The target is chorismate mutase from Streptococcus uberis.

Target sequence: MDLVKIRTEIDKIDQELVQLLEKRLELVSLVADYKKNNKLDVLDRNREEVVLEKVASTVKNKKLENAIKLTYQGIMASSRHYQKERLKKHDEHQ

Starting minibinder sequence: GPLTPDEELLVYTELMNLLEDLIYDVANESSEIETEADAILDVIAKNRPPQRIIEAAIEMAFRQRQPSEEVREKVMAIVERVEERAAALQ

Here is the predicted structure of the unmutated complex.
Amino acid sequence: MDLVKIRTEIDKIDQELVQLLEKRLELVSLVADYKKNNKLDVLDRNREEVVLEKVASTVKNKKLENAIKLTYQGIMASSRHYQKERLKKHDEHQ
Amino acid sequence: GPLTPDEELLVYTELMNLLEDLIYDVANESSEIETEADAILDVIAKNRPPQRIIEAAIEMAFRQRQPSEEVREKVMAIVERVEERAAALQ
């Protein structure tokens, strides 16, 4: 086993993950702006349940399913917090 | 039936995250408090987690957010009402 090579491959994957997370946050920000303009709350419990069901169904190696679900719970919770902070700052400038 | 350890972890984590949202929004007097209380109710009613899981999620959420005593008391009042509502749905 070559640990340096394995860590290098993980670093490449992490670079891709960061780019995808940034794009996801940008798109979710557009949704959050739309919701604010229509007086809808950031939290949409039904939508988040749909996302987790899609994530679970996409996982091919089912031994990883629980870890990936936990990861997505964190992604969505962090996204909600980011949007609440961003929209709060927007309101403070109005 | 009773939750598996994997299911308990998922429920605990979701409750903790929703409680962090609730603490934040109570502190900021947000209009989203009711939506978050309803989401917590939904998680509890659907999963029926043991009380130790609910208490652990509460403890961790307060540890993470460290709200004022006033906010803590308001959040606990909401959580108690949610637990009463969940019990009524059984």

Every structure here, and every gain, loss or tie, is a computed estimate rather than a measurement.

Can you say whether E14Q in the binder raises predicted binding? It doesn't; it lowers it sharply. E14, in the binder's first helix, forms a salt bridge with target R45 while lying near the like charge of target E48. Glutamine removes both attraction and repulsion, and the binder can no longer be placed reliably, which suggests that the attraction matters more.

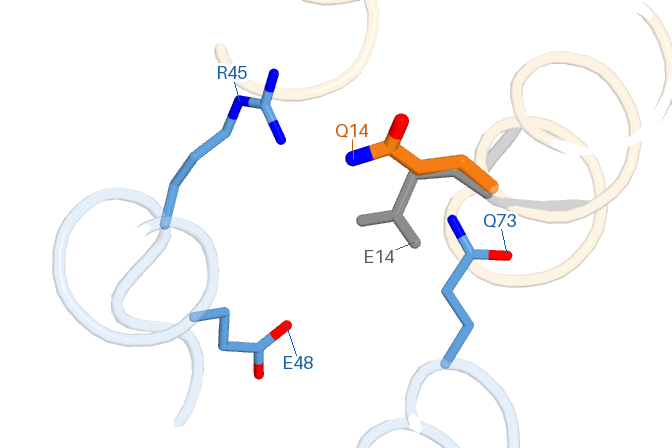
E14Q near target R45, E48 and Q73, with the old side chain gray, the new one orange and target residues blue. Throughout, dashed lines are the polar contacts of just the one model drawn; only those that persist from model to model count as bonds in the text.

Does N17Y make the modelled binder stickier to the target? Yes, stickier. N17, in the first helix, rests against target A77 alone, whereas tyrosine covers Q73, G74 and A77. Binder T13 also gains contact with Q73. The small glycine and alanine probably leave room on the target helix for a broad ring. This design becomes the current lead.

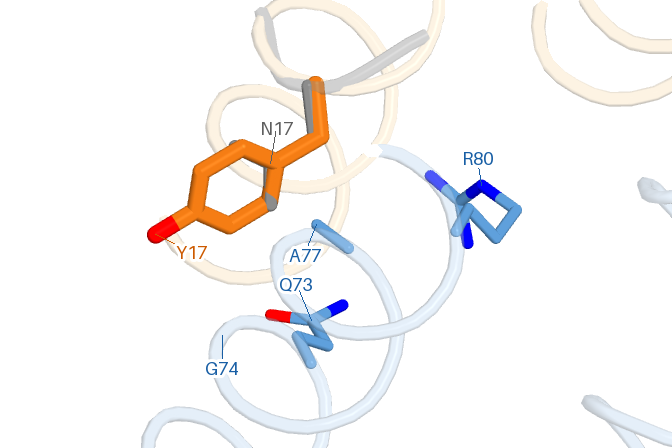
N17Y beside target Q73, G74, A77 and R80.

Is predicted binding better after D6A + Y24I, or not? It's much worse, with no dependable bound arrangement. In the current lead's first helix, D6 touches target N66, while Y24 lies against target H81, K84 and E85 and hydrogen-bonds to E85. Alanine shortens one side chain and isoleucine removes the other's ring and hydroxyl, but this trial cannot separate their effects.

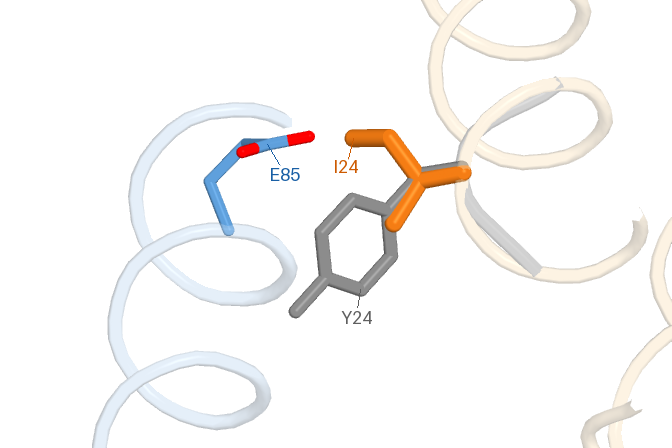
Y24I shown with target E85.

Relative to the current lead, would M16K + E36T be expected to raise or lower binding? Raise it, most likely. Position 16, in the first helix, has no lasting target contact before or after. In the second helix, E36 trades a salt bridge with target K84 for threonine's glancing contact with L43 and K84. Binder N28 now nestles against target K88, while binder D25 loses its packing against K84 but keeps its salt bridge. These contacts do not clearly explain the gain, and neither replacement can take sole credit. Both join N17Y in the current lead.

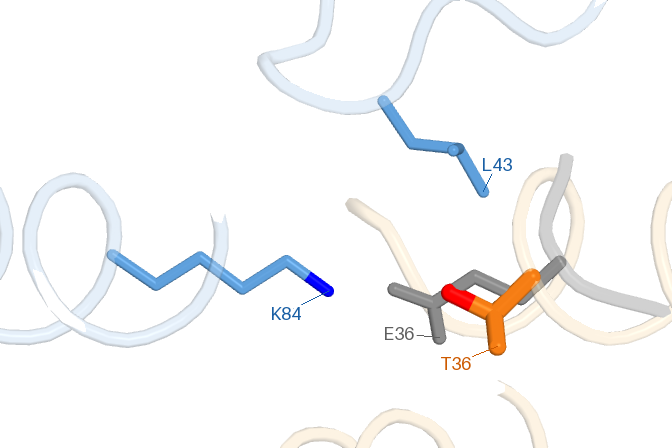
E36T beside target L43 and K84.

Can you say whether T13L + E32V raises predicted binding? It doesn't; binding is expected to fall steeply, and the binder's placement becomes uncertain. T13, in the first helix, meets target L70 and Q73. E32, in the second, sits against a target loop at D41 and V42 and hydrogen-bonds to the backbone of V42 and L43. Valine's side chain cannot make those bonds, and leucine may crowd its site, so either could be responsible.

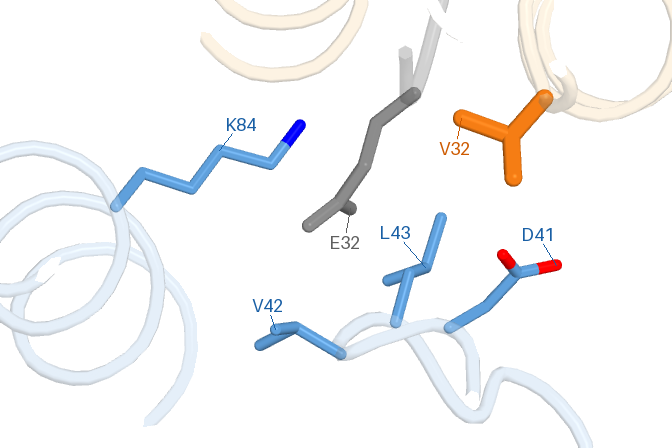
E32V with target D41, V42, L43 and K84.

Does Y24W make the modelled binder stickier? No, about equally sticky. Tryptophan keeps tyrosine's contacts with target H81, K84 and E85, including a hydrogen bond to E85, and also reaches K88. Either aromatic ring seems to serve, with no evident benefit from the extra reach. The current lead keeps Y24.

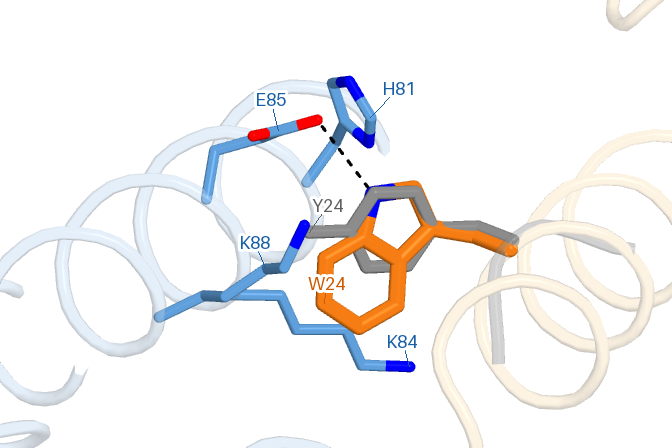
Y24W beside target H81, K84, E85 and K88.

Is computed binding better after L9E, or not? It's far worse, and no trustworthy complex emerges. L9, in the first helix, leans on target L70. Glutamate puts a charge into this greasy pairing, where shedding its surrounding water would probably be costly.

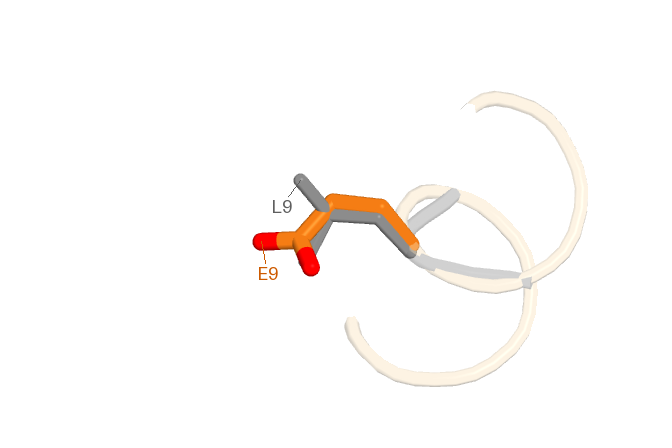
Close-up of L9E on the binder.

Would L10F + D25E be expected to raise or lower binding relative to the current lead? Lower it, and greatly, leaving the docking unresolved. In the first helix, L10 fits against target N66, K69 and L70, with a backbone hydrogen bond to Q73, and D25 pairs with target K84. Phenylalanine stays hydrophobic and glutamate stays acidic, so size or shape at either position may be the trouble.

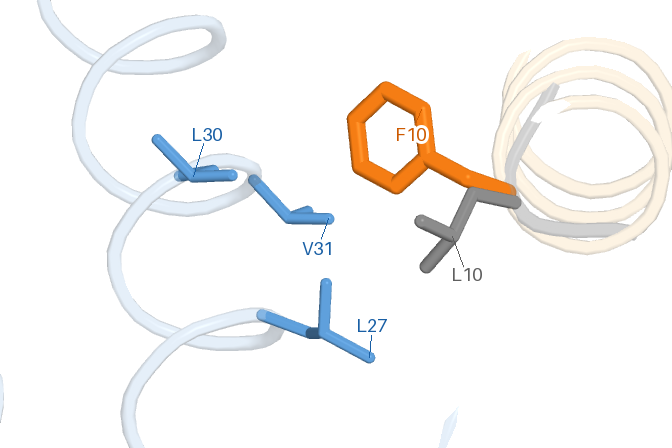
L10F shown with target L27, L30 and V31.

Can you say whether L10A raises predicted binding? It doesn't; it lowers it drastically, and the binder has no clear seat on the target. A methyl group probably cannot fill the space that leucine occupies against target N66, K69 and L70. The backbone hydrogen bond to Q73 needs no particular side chain, which points to leucine's packing as the important contribution.

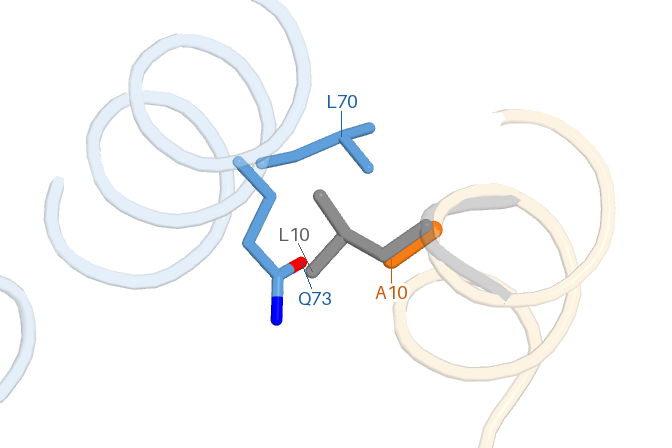
L10A with target L70 and Q73.

Does D25Y + E32D make the modelled binder stickier? No, far less sticky, with no reliable fit. Tyrosine removes the charge that pairs with target K84. Aspartate keeps the charge at binder position 32 but is one carbon shorter, so it may miss the backbone of target V42 and L43. The loss could come from either or both.

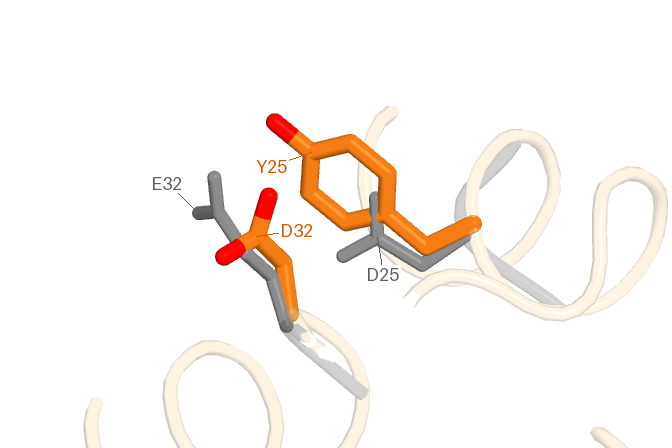
Close-up of D25Y + E32D on the binder.

Is predicted binding better after D25P + E32Y, or not? It's much worse, and the complex is poorly defined. Proline gives up the salt bridge to target K84 and may distort the binder's first helix. Tyrosine sets a bulky ring where glutamate hydrogen-bonds to the target loop. Their shares of the damage are unknown.

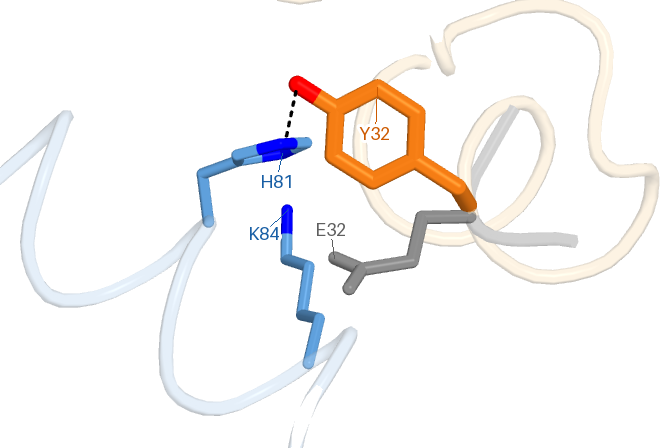
E32Y shown with target H81 and K84.

Compared with the current lead, would E14T be expected to raise or lower binding? Lower it by a wide margin, with the binder's position left in doubt. Threonine is short and neutral and cannot form the salt bridge to target R45. Since glutamine also fares badly despite resembling glutamate in size, the negative charge is probably what counts.

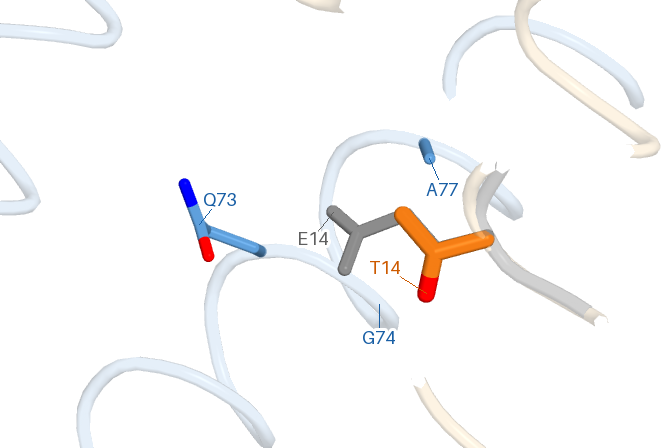
E14T shown with target Q73, G74 and A77.

Can you say whether D25W + T35I raises computed binding? It doesn't; it lowers it severely, and no convincing arrangement appears. T35, in the second helix, hydrogen-bonds to target D41 and touches L43. Isoleucine lacks the hydroxyl for that bond, while tryptophan lacks D25's charge for target K84. Two polar links go at once, so neither can be singled out.

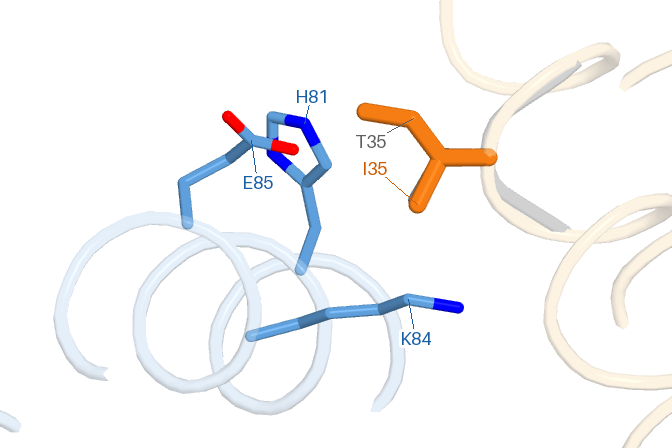
T35I shown with target H81, K84 and E85.

Does T35K make the modelled binder stickier? No, much less sticky. Lysine forms a salt bridge with target D41 and a hydrogen bond to the backbone of L43. However, threonine's packing against L43 disappears, as does the salt bridge between binder K46 and target E49. Accommodating the long side chain may shift the second helix, costing more than the new bonds provide.

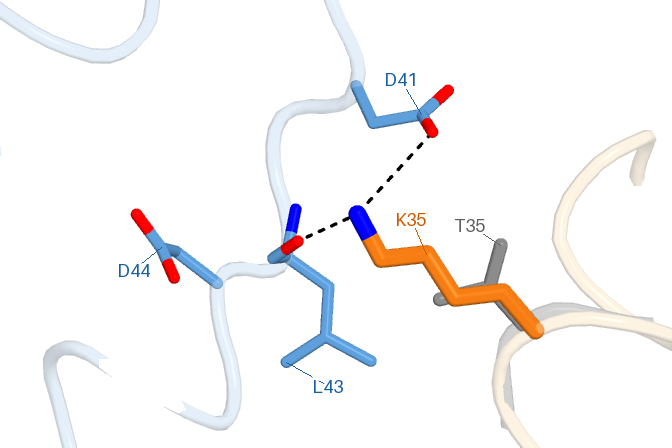
T35K beside target D41, L43 and D44.

Is predicted binding better after Y24I + R65T, or not? Not better; it's essentially unchanged. Isoleucine still touches target H81 and K84 but loses E85, and position 65, in the third helix, loses its hydrogen bond to H81. Binder Y17, E20 and D21 all gain contacts with H81, perhaps compensating, although binder K46 parts from target E49. Neither replacement is kept. The tolerance of Y24I here casts suspicion on D6A in the earlier pair, though the backgrounds differ.

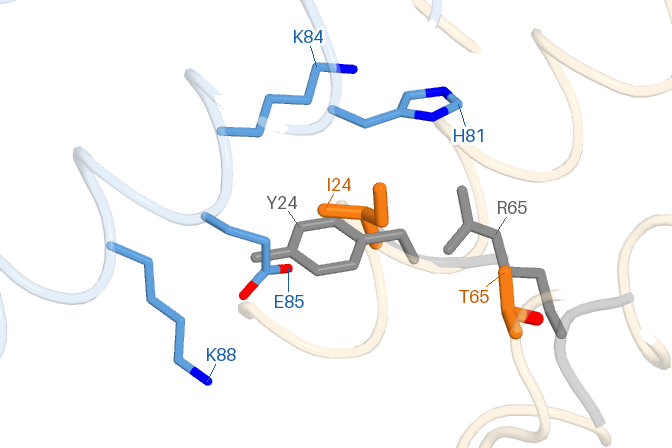
Y24I + R65T with target H81, K84, E85 and K88.

Relative to the current lead, would E32K be expected to raise or lower binding? Lower it, and heavily, with no settled way of docking. E32 lies near the negative charge of target D41, so a positive side chain might look attractive. Yet glutamate can accept hydrogen bonds from the loop backbone at V42 and L43, which lysine's side chain cannot, and those bonds probably outweigh the repulsion.

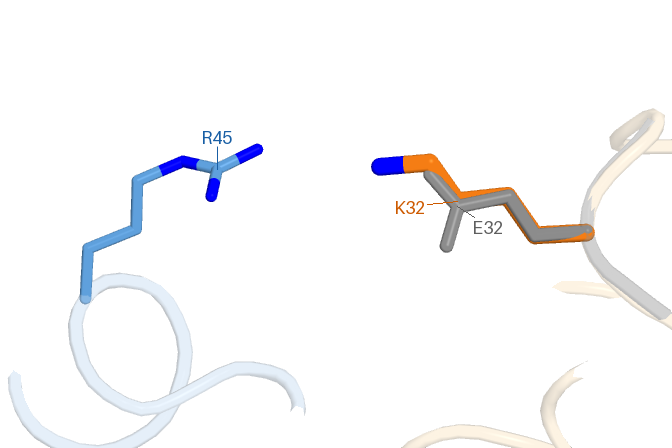
E32K shown with target R45.

Can you say whether L10M + E32S raises predicted binding? It doesn't; it lowers it. Methionine keeps target K69 and L70 and the backbone bond to Q73, but its packing shifts from N66 to Q73, while binder D6 gains a hydrogen bond to N66. Serine hydrogen-bonds to target D41 but loses glutamate's packing and backbone bonds along the loop. That reduced contact is a plausible cause, though methionine may contribute.

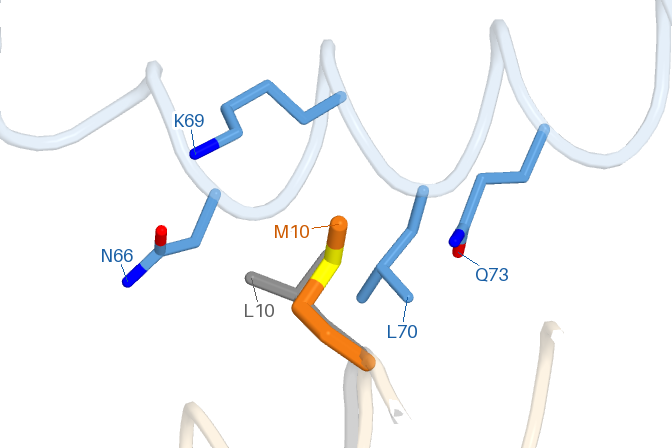
L10M beside target N66, K69, L70 and Q73.

The best design overall carries M16K + N17Y + E36T. It is predicted to bind far better than the starting design, and its interface is modelled with confidence.

Final sequence: GPLTPDEELLVYTELKYLLEDLIYDVANESSEIETTADAILDVIAKNRPPQRIIEAAIEMAFRQRQPSEEVREKVMAIVERVEERAAALQ

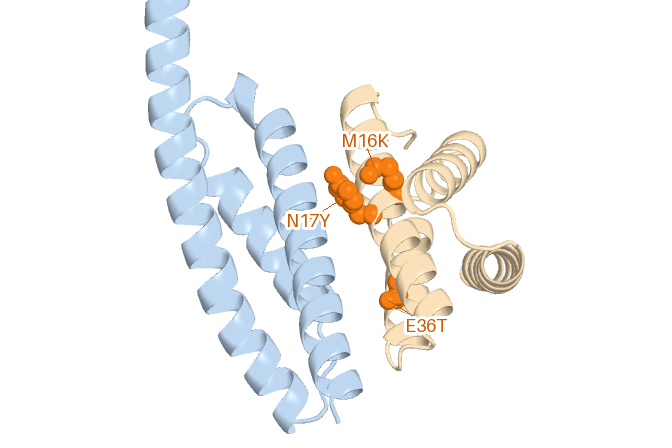
The whole final complex, with the target pale blue, the binder pale orange and side chains that differ from the start as orange spheres.

The predictions favor a binder whose first helix offers leucines at 9 and 10 around target L70, glutamate at 14 for target R45, and tyrosine at 17 over target Q73, G74 and A77. In the second helix, they favor glutamate at 32 and a compact threonine at 35 against the target loop from D41 to L43. Binder K16 and T36 are supported only as a pair. Keeping binder D6, T13 and D25 is prudent, although each is replaced only alongside another residue. Position 24, facing target H81 and K84, is more forgiving, accepting tyrosine, tryptophan or, together with R65T, isoleucine.

The predictions argue against putting an acid at binder position 9, shrinking 10, neutralizing 14, or placing lysine at 32 or 35, however inviting the nearby charge of target D41 looks.